# A minibinder for a ChsH2 OB-fold domain protein

The target was a ChsH2 C-terminal OB-fold domain-containing protein from Chloroflexota.

Target sequence: MINEYKNGLTKNRIIGALCPKCETKFLLPRPICNVCNNNNLEHIELSGKGVVIGFTQVAVVPTKMSKIGFSAENPYWTCIVALEEGINIPAVLNVTGIDSFKQPFIGMKVSAVFGRENRIYFEPI

Starting binder sequence: MAVFRIYDKDGEFLGQVIVPAKVSDELEEKVERIAREYLENNGSPEDVEEVFLEILMFIIQANQ

Folding the sequences together gives this model.
Amino acid sequence: MINEYKNGLTKNRIIGALCPKCETKFLLPRPICNVCNNNNLEHIELSGKGVVIGFTQVAVVPTKMSKIGFSAENPYWTCIVALEEGINIPAVLNVTGIDSFKQPFIGMKVSAVFGRENRIYFEPI
Amino acid sequence: MAVFRIYDKDGEFLGQVIVPAKVSDELEEKVERIAREYLENNGSPEDVEEVFLEILMFIIQANQ
Repeated sequence: MINEYKNGLTKNRIIGALCPKCETKFLLPRPICNVCNNNNLEHIELSGKGVVIGFTQVAVVPTKMSKIGFSAENPYWTCIVALEEGINIPAVLNVTGIDSFKQPFIGMKVSAVFGRENRIYFEPI
Repeated sequence: MAVFRIYDKDGEFLGQVIVPAKVSDELEEKVERIAREYLENNGSPEDVEEVFLEILMFIIQANQ
């Protein structure tokens, strides 16, 4: 199931699951619905569009992020996005290319970009 | 909106977490304590992002 999700990312797709019995949606493909125990879930492609409902500023930058220019003096952002499908997804929030004085804000409209390190990034729409 | 500023045991600033709803001072203190303990136990810069996202998800879920 996690491999299906990761394979989707390489194709610029966010693969989740839908339980057709109770209509619950999940971020990751999974074998069993943990709401109703149905074991026949469908894969669905998620839109990658949503709104920021929380965010972080990371000032202690891991090696892979420092290699692309982030530091304590230029920290990076992460967020939780509430997707249109009603699923919350964590990701890096990229505000580069917006006014250098602009910060993320709650309610910011964003879309997924599939970039470096096999990760989802969100950018302002 | 609430802002949690997170520091390690030596007082170094690790970053901040911003959420849409006000949380109680008690919840904020508990979250900050848990975050500090988690980071001290792992001690790696590679863990800071993951810990911050876990805190953020916890707070968002607790306020829904």

Every structure and binding outcome described here was computed, and none was measured.

## 1. I60N

Binder I60, in helix 2, lay against target I53 and I80. Mutating it to asparagine gave a far poorer predicted binder than the starting sequence, which remained the working design. The variant could not be placed reliably on the target, probably because a polar amide gains little in return for shedding water between hydrophobic side chains.

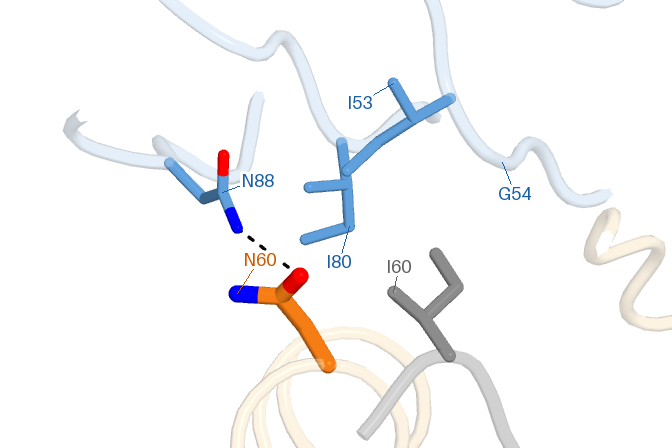
I60N near target I53, G54, I80 and N88, with the old side chain gray, the new one orange and target residues blue. Each close-up shows one of several predicted models, with close polar atoms joined by dashes; the discussion ignores those that don't recur across predictions.

## 2. E49I

Also in helix 2, binder E49 touched target Y76 and T78, hydrogen-bonded to Y76 and formed a salt bridge with R119. The isoleucine variant was a much poorer predicted binder, with no dependable bound structure. Isoleucine offers nonpolar surface but can make neither polar interaction, which likely explained the loss.

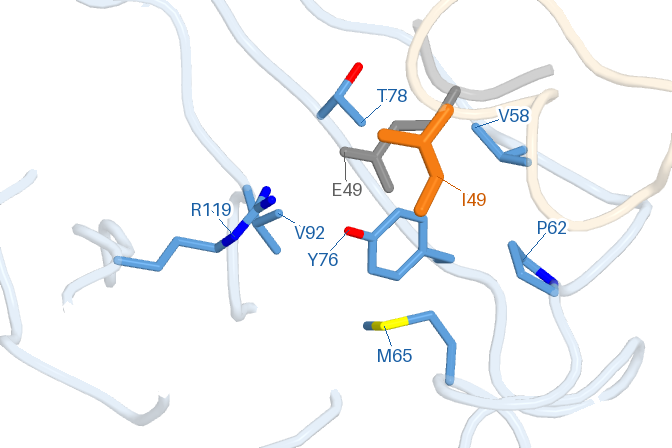
E49I among target V58, P62, Y76, T78 and R119.

## 3. Q16S+I18S+L56A+I60T

In binder strand 2, Q16 and I18 met target Q57 and F55, respectively, through both backbone and side chain. In helix 2, L56 covered target G54, F55, T56 and I80, while I60 touched target I53 and I80. Together the mutations produced a far poorer predicted binder whose position was uncertain. Every side chain shrank, presumably removing buried surface, but no single mutation could be blamed.

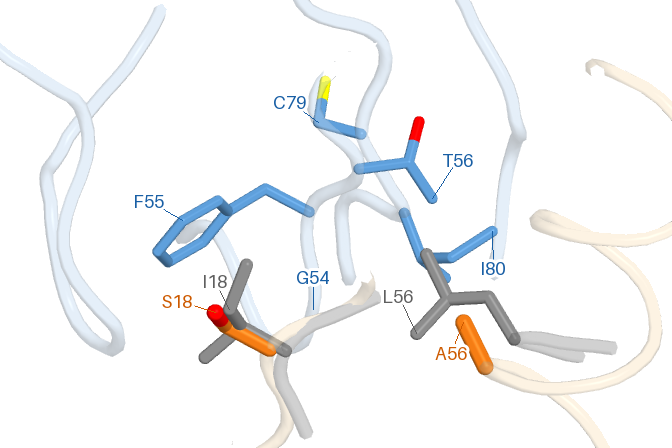
L56A and I18S beside target G54, F55, T56, C79 and I80.

## 4. F13H

Binder F13, in the loop before strand 2, rested on target A59. With histidine there, the variant was a poorer predicted binder. The new ring only grazed target A59 and V60, and its greater polarity may have suited these nonpolar neighbors less well.

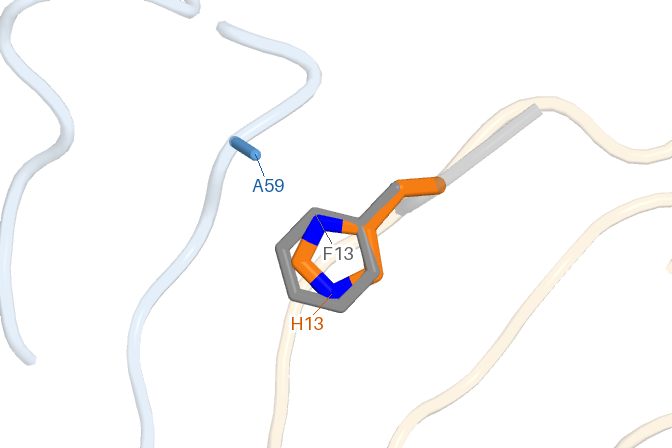
F13H next to target A59.

## 5. I18E

Binder I18 shared backbone hydrogen bonding with target F55 and also lay against it. Glutamate made this variant a poorer predicted binder. Both interactions survived, but binder Q16 lost its side-chain hydrogen bond to target Q57, and binder L53 lost contact with target T78. A carboxylate was probably a less suitable partner for the aromatic ring, even with the strands still paired.

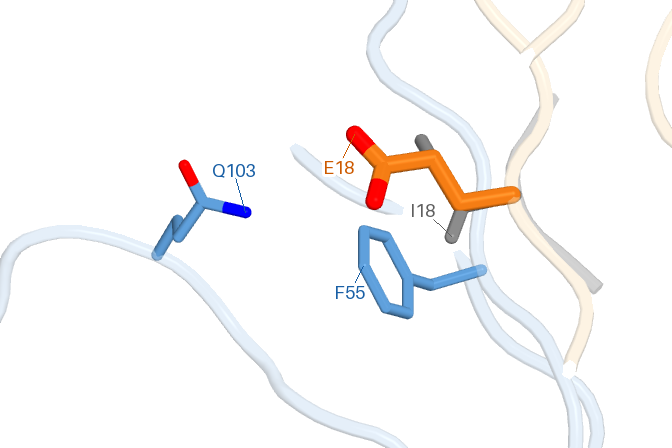
I18E with target F55 and Q103.

## 6. E49W

This mutation replaced binder E49, the partner of target Y76, T78 and R119, with a large aromatic residue. The result was a far poorer predicted binder, for which no convincing complex emerged. Crowding may have contributed, but the similar result with isoleucine pointed to the missing carboxylate as a shared cause.

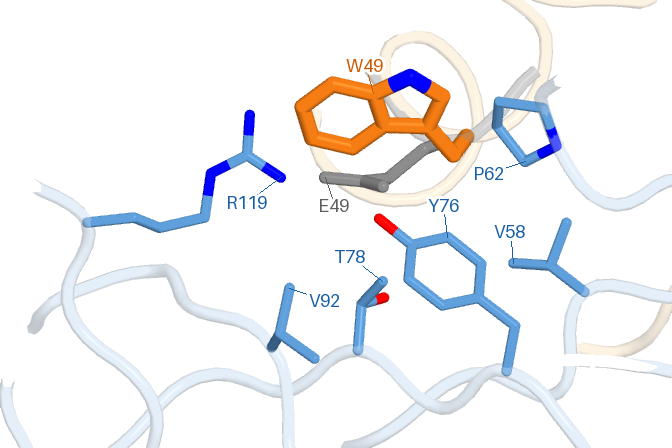
E49W among target V58, P62, Y76, T78 and R119.

## 7. L53M

From helix 2, binder L53 touched target T78 and P90. The methionine variant was a better predicted binder and became the working design. M53 kept the contact with target P90 and traded T78 for I80, while binder Q16 lost its close packing with target Q57. The flexible, unbranched side chain may have reached the hydrophobic surface around target I80 more easily.

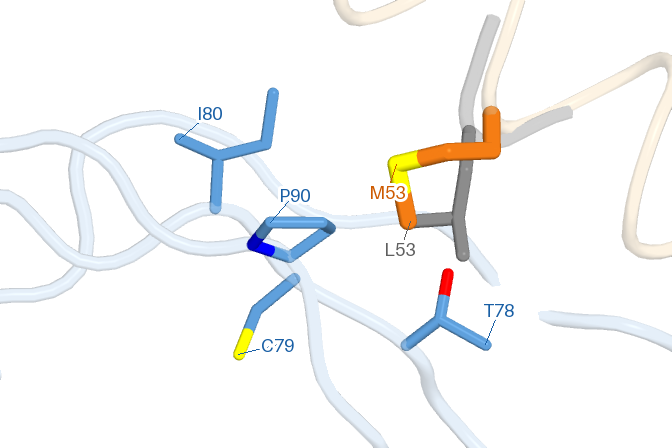
L53M beside target T78, C79, I80 and P90.

## 8. V17A

Binder V17, in strand 2, sat against target T56. Shortening it to alanine left a much poorer predicted binder than the working design, and no bound arrangement could be trusted. The lost contact alone hardly explained so large an effect. Valine also favors β-structure more than alanine does, so it may have helped shape the strand for pairing.

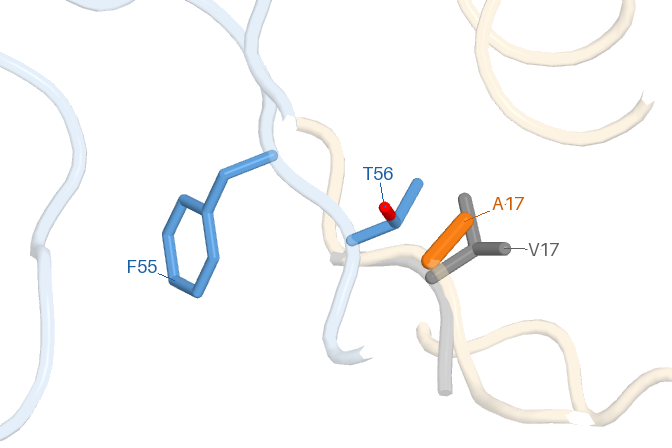
V17A next to target F55 and T56.

## 9. F52L

Binder F52, in helix 2, spanned target T56, Q57 and V58. Leucine yielded a better predicted binder, and F52L joined L53M in the working design. L52 still touched target T56 and V58 but no longer Q57, against which binder Q16 settled again. The smaller side chain perhaps fitted more comfortably beside the paired strands.

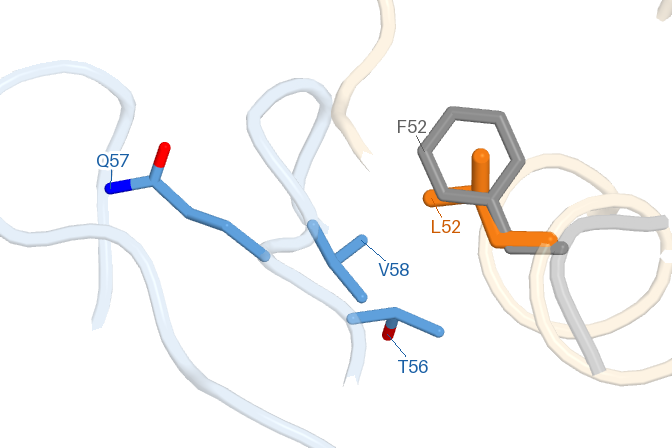
F52L alongside target T56, Q57 and V58.

## 10. L56P

In the working design, L56 reached from helix 2 to target G54, F55, T56, C79 and I80. The proline variant was a far poorer predicted binder. Of that patch, P56 touched only I80. Elsewhere, binder E46 lost its hydrogen bonds to target T63, and binder V48 parted from target V60. New contacts from binder L14, E49 and L52 to target V60, P62 and T56, respectively, did not compensate. Proline lacks a backbone NH and probably distorted the helix while also leaving the patch underfilled.

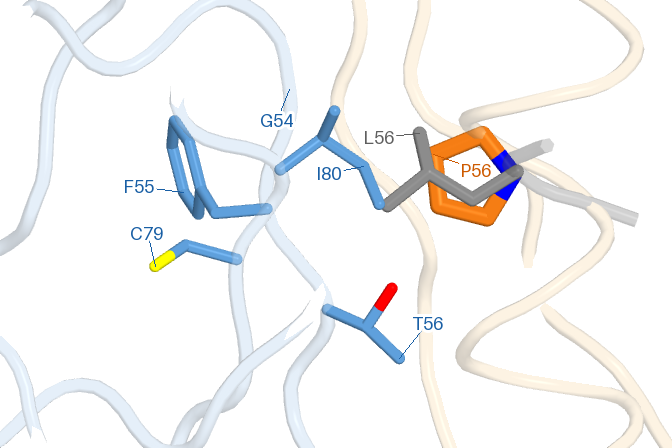
L56P facing target G54, F55, T56, C79 and I80.

## 11. L14M+I18V+V48L+F58L

In binder strand 2, L14 made backbone hydrogen bonds with target A59 and V60, and I18 paired with target F55. In helix 2, V48 touched target V60, whereas F58 had no lasting target contact. The combination was a better predicted binder, and all four mutations entered the working design.

M14 kept the backbone bonds and added packing against target V60, while L48 reached target V58 as well as V60. V18 preserved the interactions with target F55, and binder L58 still had no consistent partner. Fuller hydrophobic coverage of the target valines was a plausible cause, although no mutation's contribution was isolated.

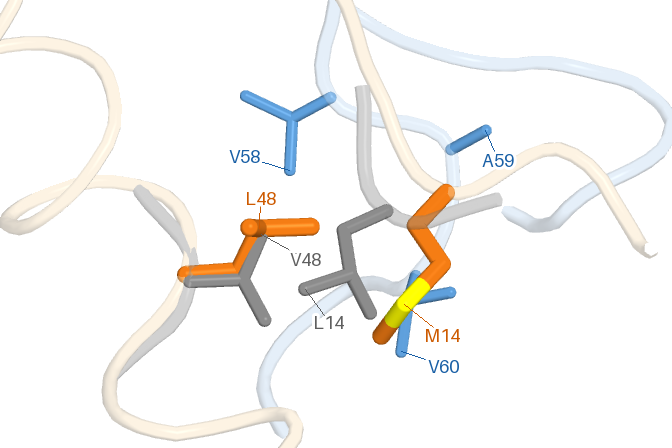
L14M and V48L around target V58, A59 and V60.

## 12. V17L

Binder V17 still lay against target T56. With leucine in its place, the variant was a comparable predicted binder, and the working design kept valine. L17 maintained the contact, though binder L56 lost touch with target C79. Set beside the alanine result, this suggested that the position needed enough aliphatic bulk but gained nothing from a little more.

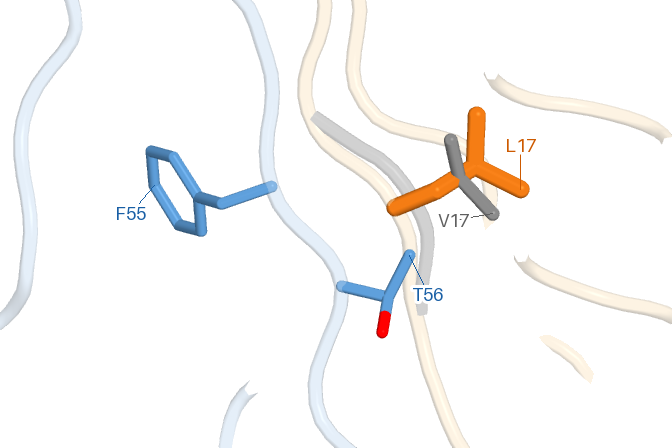
V17L next to target F55 and T56.

## 13. F13I

The binder's loop residue F13, which contacted target A59, was changed to isoleucine. This was neither a clearly better nor a clearly poorer predicted binder, so phenylalanine stayed. I13 only brushed target A59. Because histidine had also made light contact, the contacts did not explain their different outcomes; hydrophobic character may have mattered more than a ring.

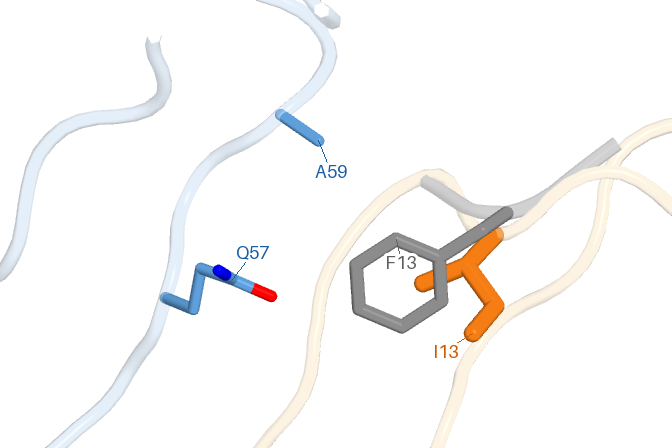
F13I near target Q57 and A59.

## 14. Q16L+E46M+L48A+L56Y

Binder Q16 hydrogen-bonded to target Q57, and binder E46, early in helix 2, touched target P62 and hydrogen-bonded to T63. Binder L48 covered target V58 and V60, and binder L56 occupied the patch around target G54 and I80. Changing all four gave a much poorer predicted binder with no reliable placement. Lost side-chain hydrogen bonds, a gap at binder position 48 and crowding by tyrosine were all possible, inseparable causes.

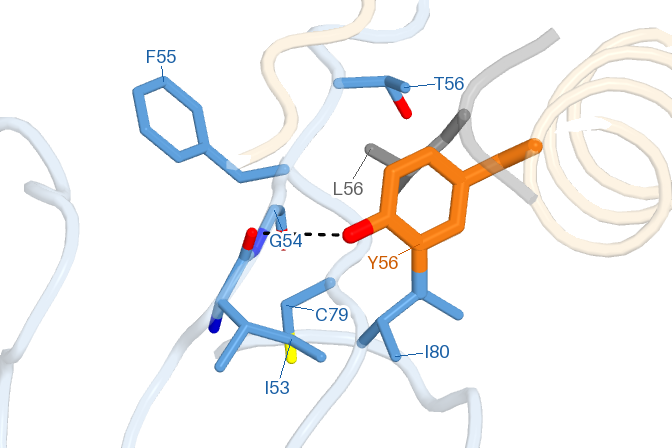
L56Y facing target I53, G54, F55, T56, C79 and I80.

## 15. V17W+E46D+E49S+L56F

Binder V17 and L56 both touched target T56, binder E46 met target P62 and T63, and binder E49 engaged target V58, Y76, T78 and R119. The variant proved a far poorer predicted binder, and its docking remained unresolved. The aromatic residues may have overfilled the space near target T56, while the shorter polar ones may have fallen short of their partners. Their separate effects were unknown.

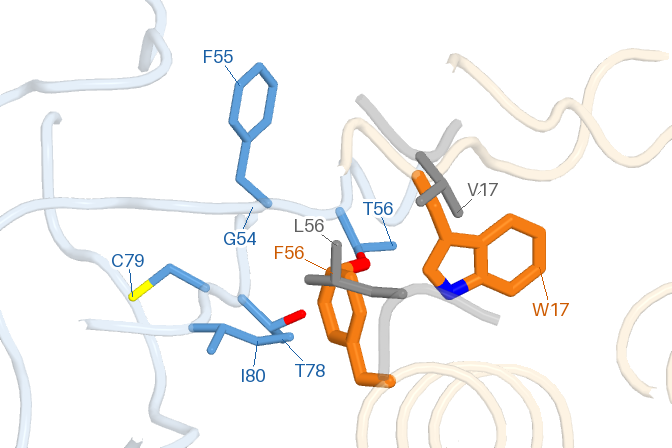
L56F and V17W around target G54, F55, T56, T78, C79 and I80.

## 16. M1I+V17D+E49Q+L56R

Binder M1, at the N terminus, made no persistent target contact. Binder V17 touched target T56, binder E49 formed the salt bridge with target R119, and binder L56 lay over target G54 and its neighbors. These mutations made a much poorer predicted binder, without a credible bound structure. Burying charges at binder positions 17 and 56 while removing the charge at 49 was probably costly, though the blame could not be apportioned.

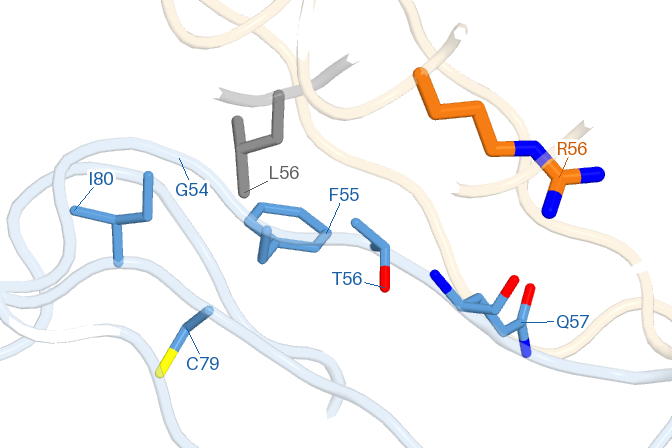
L56R, with the variant overlaid on the working design's pose, near target G54, F55, T56, Q57, C79 and I80.

## The resulting design

The best design carried L14M+I18V+V48L+F52L+L53M+F58L. It was a far better predicted binder than the starting sequence, and its interface was modelled with confidence.

Final binder sequence: MAVFRIYDKDGEFMGQVVVPAKVSDELEEKVERIAREYLENNGSPEDLEEVLMEILMLIIQANQ

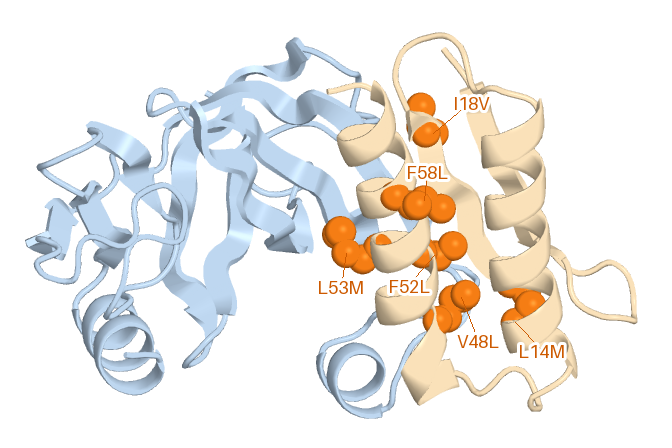
The whole final complex, with the target pale blue, the binder pale orange and side chains that differ from the start as orange spheres.

## What the predictions favored

The predictions favored a binder that paired a strand with the target's F55–V60 stretch and laid a helix over the adjoining surface. Binder positions 14, 16 and 18 supplied the backbone hydrogen bonds, with hydrophobic side chains at 14 and 18 and a glutamine at 16 that bonded to target Q57. Valine or leucine served at binder position 17, and phenylalanine or isoleucine at 13.

Along the binder helix, the preferred side chains were mostly nonpolar and of moderate size. Leucine surpassed phenylalanine at 52, and methionine surpassed leucine at 53. Binder L48 covered target V58 and V60, while binder M53, L56, M57 and I60 gathered around target I80. Glutamates supplied the polar links, from binder E49 to target Y76 and R119 and from binder E46 to target T63, although E46 was never changed alone.

In the binder, the predictions disfavored hydrophobic replacements for E49, alanine at 17, proline at 56, and the polar or charged residues tried at 13, 18 and 60. Small, aromatic or charged residues at 56 also appeared only in far poorer predicted binders, though always alongside other mutations.